# Mutating a nanobody against a BclA C-terminal domain-containing protein

The target is a BclA C-terminal domain-containing protein from Eubacteriales.

Target sequence: MPSTAGQALTFHETPLVSGSAITHQAGSSNVVINQLGIYQATFHGTVAVNTGTAIPSSIDVQLLENGTAVPGAVASHSFASTNERATMSFSVPFRVDAVPADFTVTASEDGFQFNEITLAIIRLGDATT

Starting nanobody, numbered sequentially rather than by antibody convention: QVQLVETGGGLVQAGGSLRLSCAASGNTSSVFMYGWFRQAPGKQRELVAAIFRDGGTIYADSVKGRFTISRDNTKGSVYLQMNSLKPEDTAVYYCAALAPNSDGDTDVYWGRGTQVTVSS

The predicted pose of the binder on its target:
């Protein structure tokens, strides 16, 4: 999947806890959390530079909650060669205090190709007020 | 369906090592991520390490450089090698597996857990 600056990545499979807590349609960019709680988000993917992209270049991916960055949910990589392939991963816990909450993973730049991307969001437990 | 059984927990002194094993059985061919989570009394369960179908790994910051997750594809086992253990590593450790279901969502399977206790 090619990257577009500021655009959310799409996922063919989204690791969701079954039931009504988390919803996602395959092939979409959005994951919706519908239940308060403590969650773990894990992102993993491989990335390469598209043909024609100038080197050196760098790319970030960032988890957003309702358009706002989730602290620490970011991965970054800098490419010095067009032949380089890299993995990009992050994993963070977070609290959902209001629902529905809409989540996306957004790439910072055009010119990159993402393969085998996975976003796993797992509910870990109740959030106490 | 996936069944997970953890073994290898126990009591160890600080600075010591321990190796956890997770035997996975059932319909494991569609699993795309295995993970180790831990939970200490009164604390939230947290990710320790994960391994993906392509062999990529993630570690919590608190364990990087000390713990190693690995997988034996032929045995269907997932391991957590824990070195330089600290009292703050004391917890019940759970193996988890993530696989797609028929609705296009994801199921999470949990093991029963194994206790790790690190004494000072």
């Amino acid at each position: 999947m090619p990257s577009t600056a500021g655009q959310a990545l799409t996922f063919h499979e989204t690791p969701l806890v079954s039931g009504s807590a988390i919803t996602h349609q395959a092939g979409s960019s959005n994951v919706v959390i519908n239940q308060l709680g403590i969650y773990q988000a894990t992102f993993h993917g491989t990335v390469a530079v598209n043909t024609g992209t100038a080197i050196p270049s760098s790319i970030d991916v960032q988890l957003l909650e309702n358009g706002t960055a989730v602290p620490g949910a970011v991965a970054s990589h800098s490419f010095a060669s067009t032949n380089e392939r890299a993995t990009m991963s992050f994993s963070v816990p977070f609290r959902v205090d209001a629902v529905p909450a809409d989540f996306t993973v957004t790439a910072s730049e055009d010119g990159f190709q993402f393969n085998e991307i996975t976003l796993a969001i797992i509910r870990l437990g109740d959030a106490t007020t | 369906q996936v069944q997970l059984v953890e073994t290898g927990g126990g009591l160890v002194q600080a600075g010591g090592s321990l190796r956890l094993s997770c035997a996975a059985s059932g319909n494991t061919s569609s699993v795309f991520m295995y993970g180790w989570f831990r939970q200490a009394p009164g604390k939230q369960r947290e990710l320790v390490a994960a391994i993906f179908r392509d062999g990529g790994t993630i570690y919590a910051d608190s364990v990087k450089g000390r713990f190693t997750i690995s997988r034996d594809n032929t045995k269907g086992s997932v391991y957590l090698q824990m070195n330089s253990l600290k009292p703050e590593d004391t917890a019940v450790y759970y193996c988890a597996a993530l696989a797609p279901n028929s609705d296009g969502d994801t199921d999470v399977y949990w093991g029963r857990g194994t206790q790790v206790t690190v004494s000072s």

Every structure and outcome here is a computed prediction, not a laboratory measurement.

## 1. F32W+I58A

Combining F32W in CDR1 with I58A in CDR2 gives a large predicted loss against the starting design, the first incumbent. In that design, binder Phe32 rests on target Pro15 and Thr118, while binder Ile58 covers target Ser89 and Ser91. The variant cannot be placed reliably. Tryptophan may crowd its site, or alanine may leave the target strand uncovered.

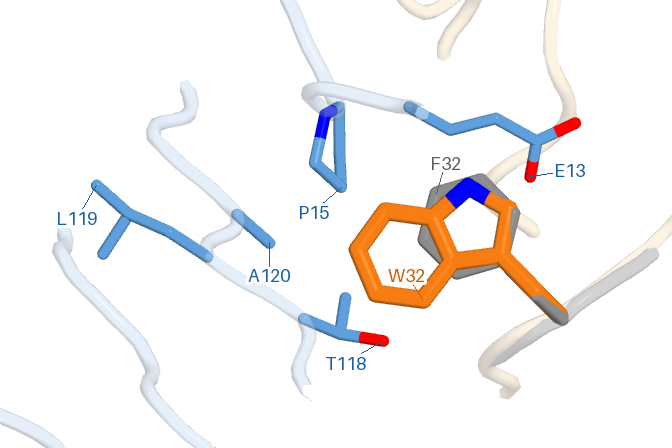
F32W is overlaid on the incumbent's pose near target Pro15 and Thr118, with the old side chain gray, the new one orange and target residues blue. Dashes in these pictures mark polar contacts in a single prediction; the text counts only contacts that most of the models share.

## 2. G56R+D105E

With G56R in CDR2 and D105E in CDR3, predicted affinity decreases. Where glycine only grazes target His44, arginine lies against it, hydrogen-bonds to target Thr87 and forms a salt bridge with target Glu116. Binder Glu105 reaches target Val17. However, the hydrogen bonds from binder Asp54 to target His44 and from binder Gln44 to the target Leu124 backbone disappear, which may outweigh the additions.

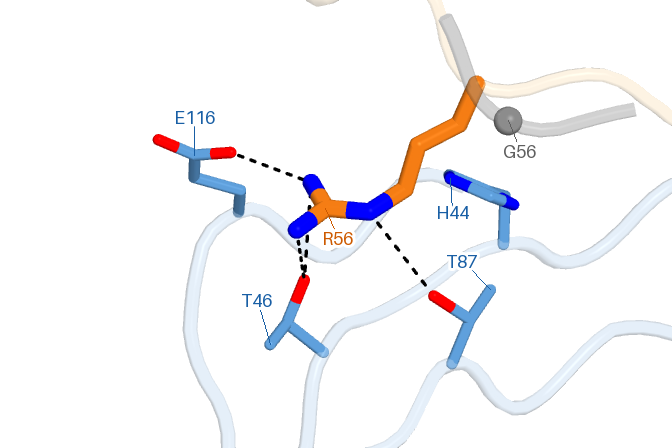
G56R is shown with target His44, Thr46, Thr87 and Glu116.

## 3. F32Y+D105A

The F32Y+D105A design scores below the incumbent. Binder Tyr32 keeps the contact with target Thr118 but gives up target Pro15, while binder position 105 remains at the fringe of the interface. The added hydroxyl may suit this site poorly, although its effect is not isolated.

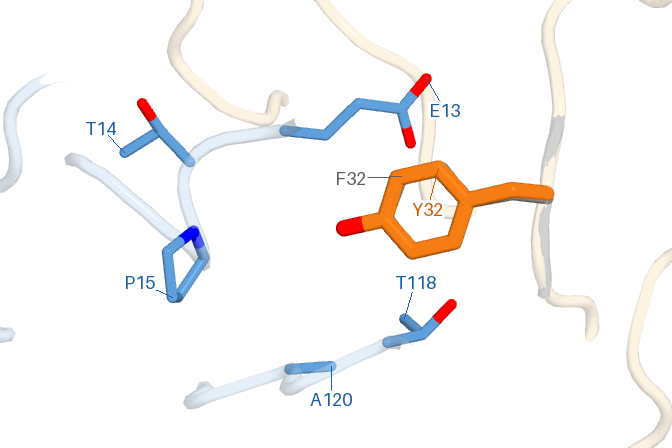
F32Y appears beside target Pro15 and Thr118.

## 4. I58N+T106Y

Predicted binding is reduced by I58N+T106Y. In CDR3, binder Thr106 hydrogen-bonds to the backbone of target loop residues Thr14 and Leu16. Tyrosine still leans on Leu16 but loses those bonds, suggesting that a ring fits the loop poorly. Binder Asn58 adds a hydrogen bond to target Ser89, which does not rescue the design.

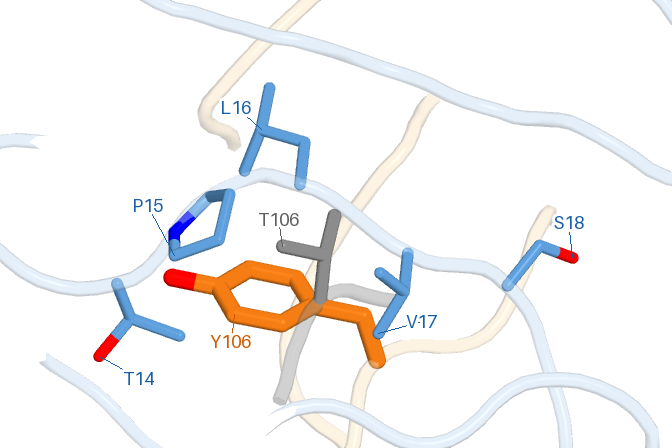
T106Y is drawn with the target loop from Thr14 to Ser18.

## 5. D54A+D105A

The pair D54A+D105A brings a predicted loss. In CDR2, alanine cannot make the hydrogen bond that binder Asp54 forms with target His44, a plausible cause. Binder Ala105 picks up a contact with target Ser18, while framework Gln44 loses its bond to the target backbone.

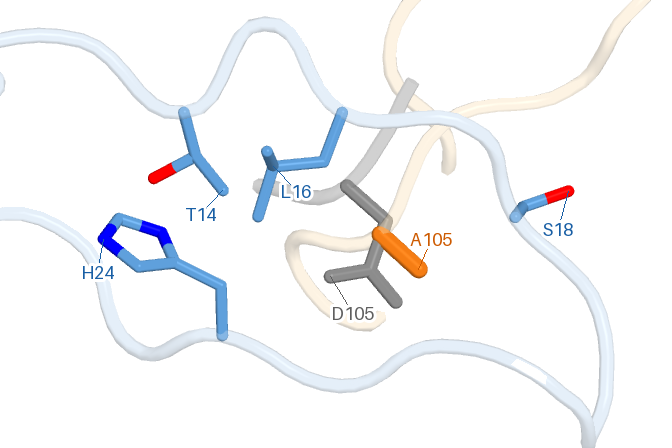
D105A is shown among target Thr14, Leu16, Ser18 and His24.

## 6. G56I+I58P

Predicted affinity decreases sharply with G56I+I58P. No dependable binding pose emerges, so contacts cannot explain the result. A branched side chain replacing binder Gly56 might crowd target His44, and proline, which restricts the backbone and lacks an amide hydrogen, might distort CDR2.

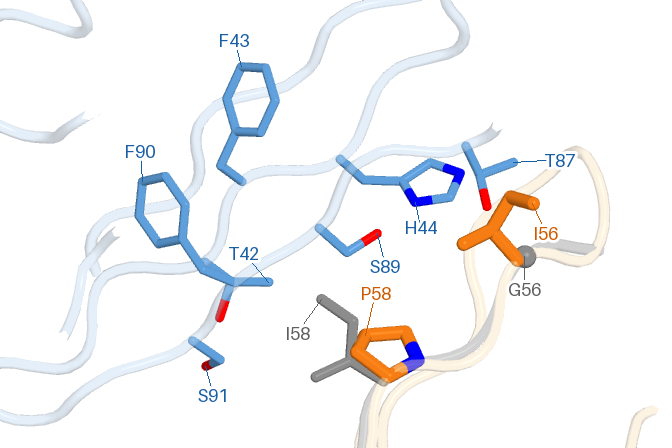
G56I+I58P is superimposed on the incumbent's pose near target His44, Thr87, Ser89 and Ser91.

## 7. G56S+T106I

The pair G56S+T106I brings a predicted gain, and this design becomes the incumbent. Binder Ser56 hydrogen-bonds to target His44 while adding little bulk. Binder Ile106 lacks threonine's hydroxyl, but its backbone pairs with those of target Thr14 and Leu16, and it packs against target Glu13, Thr14, Pro15 and Ala120. Isoleucine keeps threonine's branched shape and offers more nonpolar surface, which plausibly suits the proline and alanine. Either mutation, or both, could be responsible.

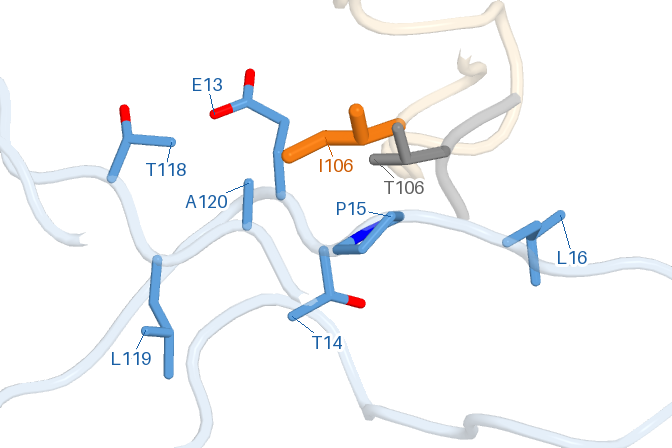
T106I is shown with target Glu13, Thr14, Pro15, Leu16 and Ala120.

## 8. D54N+S56F

The D54N+S56F design scores far below the new incumbent. Binder Asn54 still hydrogen-bonds to target His44, but binder Phe56 trades serine's bond for packing on target His44, Thr87 and Ser89. Binder Ile58 and Ile106 also lose touch with target Phe90 and Ala120, respectively. The ring may shift the nanobody, and removing aspartate's charge may matter too.

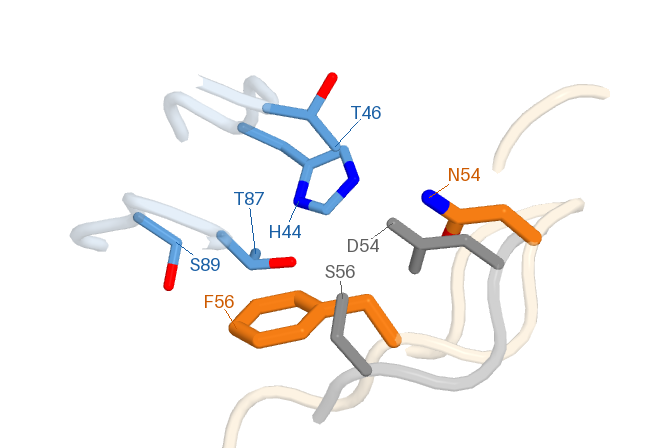
D54N+S56F appears with target His44, Thr46, Thr87 and Ser89.

## 9. I58N+I106F

A large predicted loss follows from I58N+I106F. Binder Asn58 retains target Phe90 but leaves the flanking Ser89 and Ser91. Binder Phe106 lies on target Pro15, Leu16 and Thr118, without isoleucine's backbone pairing or its contact with target Ala120. Both sites may be better served by aliphatic side chains.

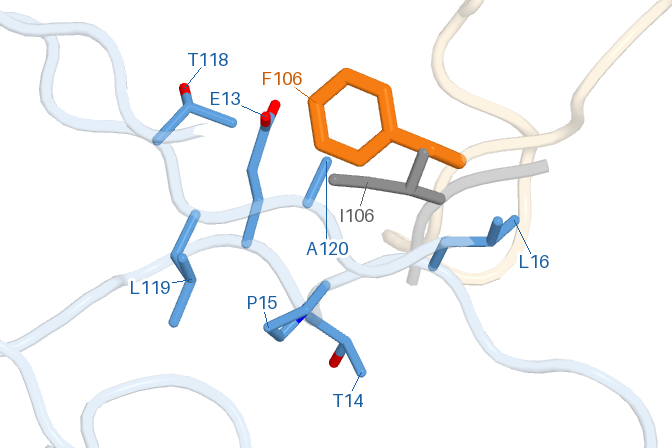
I106F is drawn beside target Pro15, Leu16, Thr118 and Ala120.

## 10. F52L+S56N

With F52L+S56N, both in CDR2, predicted binding is greatly reduced. In the incumbent, binder Phe52 covers target Thr42 and His44, and binder Ser56 bonds to the same histidine. The variant's placement is too uncertain to interpret. Leucine may be a poor substitute for the flat ring, or asparagine too large for serine's place.

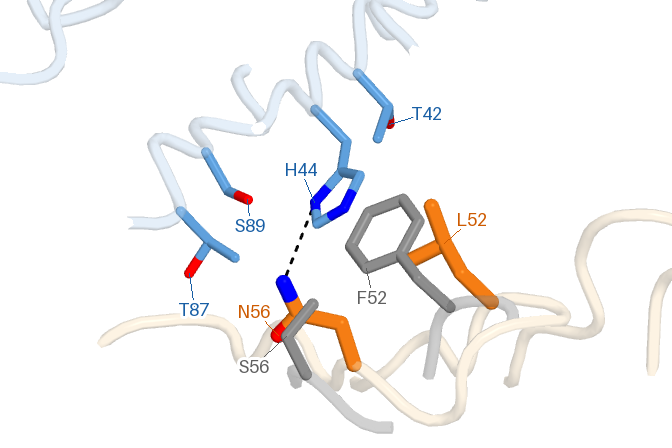
F52L+S56N is overlaid on the incumbent's pose beside target Thr42 and His44.

## 11. P100K+D105L

Predicted affinity increases with P100K+D105L, and both CDR3 mutations pass into the incumbent. Binder Pro100 touches target Glu13, whereas lysine lies along target Thr118 and hydrogen-bonds to it. Framework Phe37 also gains contact with target Gln40. Binder Leu105 only brushes target Leu16, on which the aspartate packs. Lysine's long, polar-tipped side chain therefore seems the likelier contributor, but no design tests it alone.

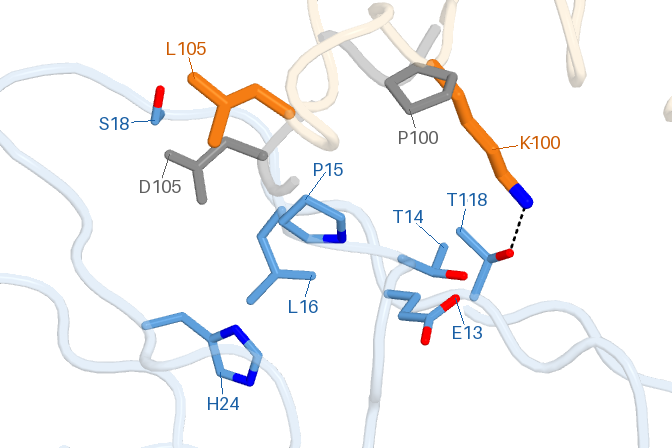
P100K+D105L is shown with target Glu13, Leu16 and Thr118.

## 12. K100L+I106F

Against this incumbent, K100L+I106F produces a large predicted loss. Binder Leu100 cannot reproduce lysine's hydrogen bond to target Thr118 and finds no lasting partner. Binder Phe106 spreads over target Pro15, Leu16, Val17 and Thr118 and pairs with the Leu16 backbone, yet again leaves target Ala120. Binder Asp54 also loses a bond to target Thr87. Broader contact apparently does not ensure a better fit.

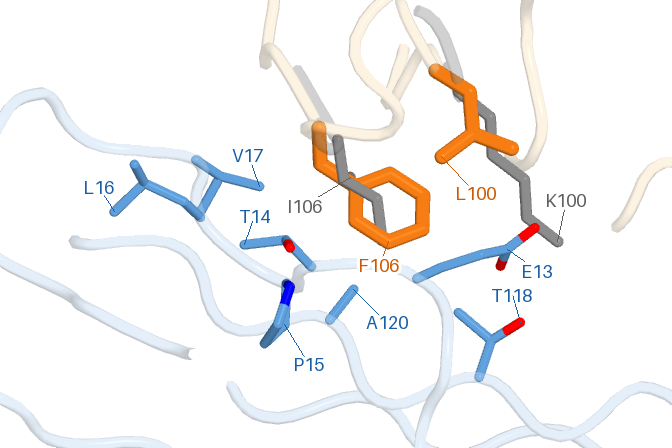
K100L+I106F appears among target Pro15, Leu16, Val17, Thr118 and Ala120.

## 13. D54I+G104R

Predicted affinity decreases steeply with D54I+G104R. Binder Ile54 touches target His44 and Thr87 but cannot replace aspartate's hydrogen bonds to them. In CDR3, where glycine only skims target Thr14, binder Arg104 pairs with that residue's backbone and hydrogen-bonds to target His12. Covering polar groups with hydrocarbon at binder position 54 may be the main cost, though arginine could contribute.

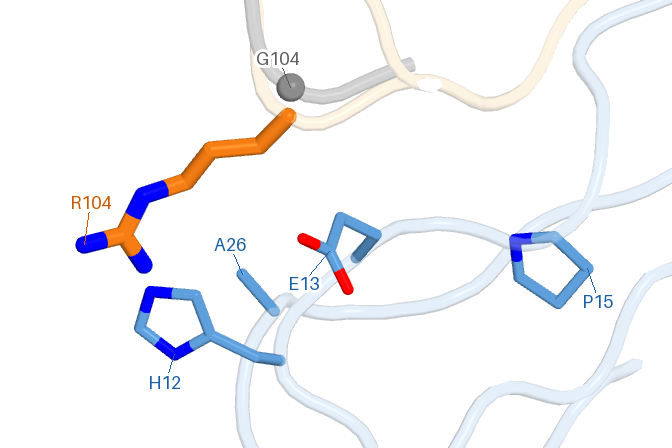
G104R is drawn with target His12, Glu13, Pro15 and Ala26.

## 14. G104W+I106M

Predicted binding is essentially unchanged by G104W+I106M, so the incumbent stays. Binder Trp104 rests on target His12. Binder Met106 keeps isoleucine's partners, target Pro15 and Ala120, and extends to target Glu13 and Thr118. Both new residues bond to the target Thr14 backbone, and binder Lys100 gains a salt bridge with target Glu13. Flexible methionine seems tolerated, but the contacts do not explain why these additions bring no benefit.

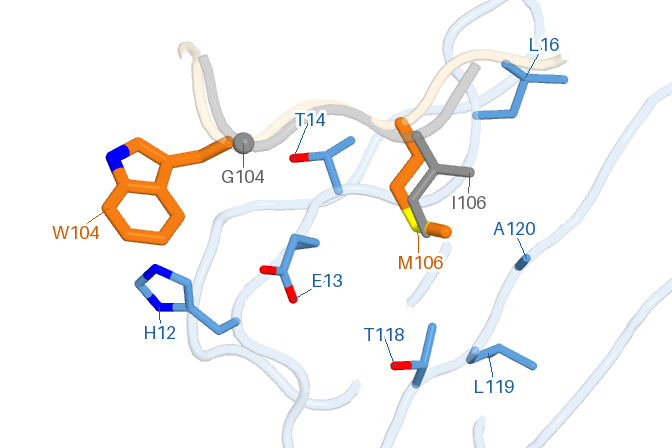
G104W+I106M is shown with target His12, Glu13, Thr14, Thr118 and Ala120.

## 15. F32L+D107N

The F32L+D107N design scores below the incumbent. Unlike phenylalanine, binder Leu32 has no stable hold on target Thr118, and binder Lys100 loses its hydrogen bond there too. In CDR3, asparagine replaces an unengaged aspartate and merely grazes target Leu16 and Val17. The phenyl ring may help organize the binder around target Thr118.

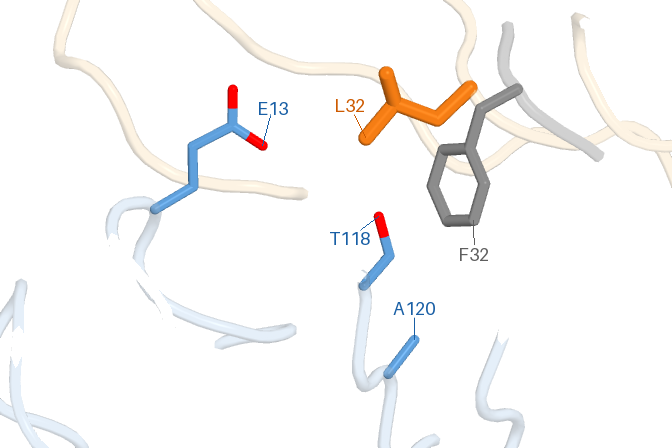
F32L appears near target Glu13, Thr118 and Ala120.

## The best design and what the target favors

The best design is design 11, carrying G56S+P100K+D105L+T106I. Its predicted binding is greatly improved over the start, and its interface is modelled with confidence.

Final sequence: QVQLVETGGGLVQAGGSLRLSCAASGNTSSVFMYGWFRQAPGKQRELVAAIFRDGSTIYADSVKGRFTISRDNTKGSVYLQMNSLKPEDTAVYYCAALAKNSDGLIDVYWGRGTQVTVSS

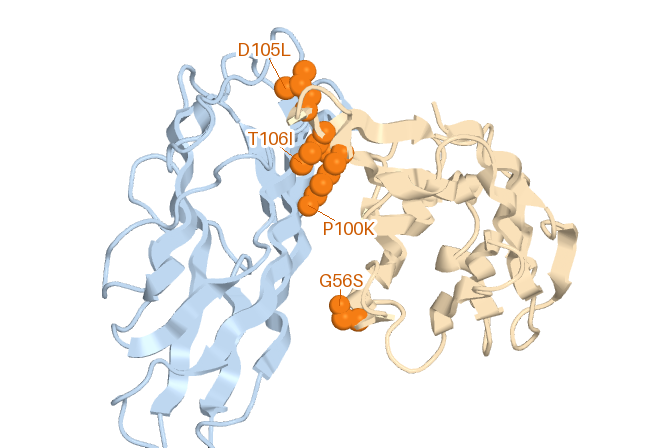
The whole complex shows the target in pale blue and the binder in pale orange, with the side chains of G56S+P100K+D105L+T106I as orange spheres.

Because every design changes a pair of residues, preferences at single positions are inferences. Against the target's strands, the predictions favor compact hydrogen-bonding side chains in CDR2: Asp54 for target His44 and Thr87, and Ser56 for the same histidine. Beside them, the binder's aromatic Phe52 covers target Thr42, His44 and Ser89, and its aliphatic Ile58 covers target Ser89 to Ser91.

At target Thr118, the predictions favor the plain phenyl ring of binder Phe32 and a long hydrogen-bond donor, binder Lys100. Target Pro15 and Ala120 suit a nonpolar, nonaromatic residue at binder position 106, either isoleucine or perhaps methionine. Binder Phe37, Gln44, Val108 and Trp110, never mutated here, complete the interface over target Ile38, Gln40, Ile122 and Leu124.

On the binder, the predictions argue against residues larger than serine at 56, aromatic rings at 106, and the tested replacements of Phe32, Phe52, Asp54, Ile58 and Lys100. Added contacts from positions 104 and 105 show no clear benefit and appear not to be worth disturbing the hydrogen bonds around target His44.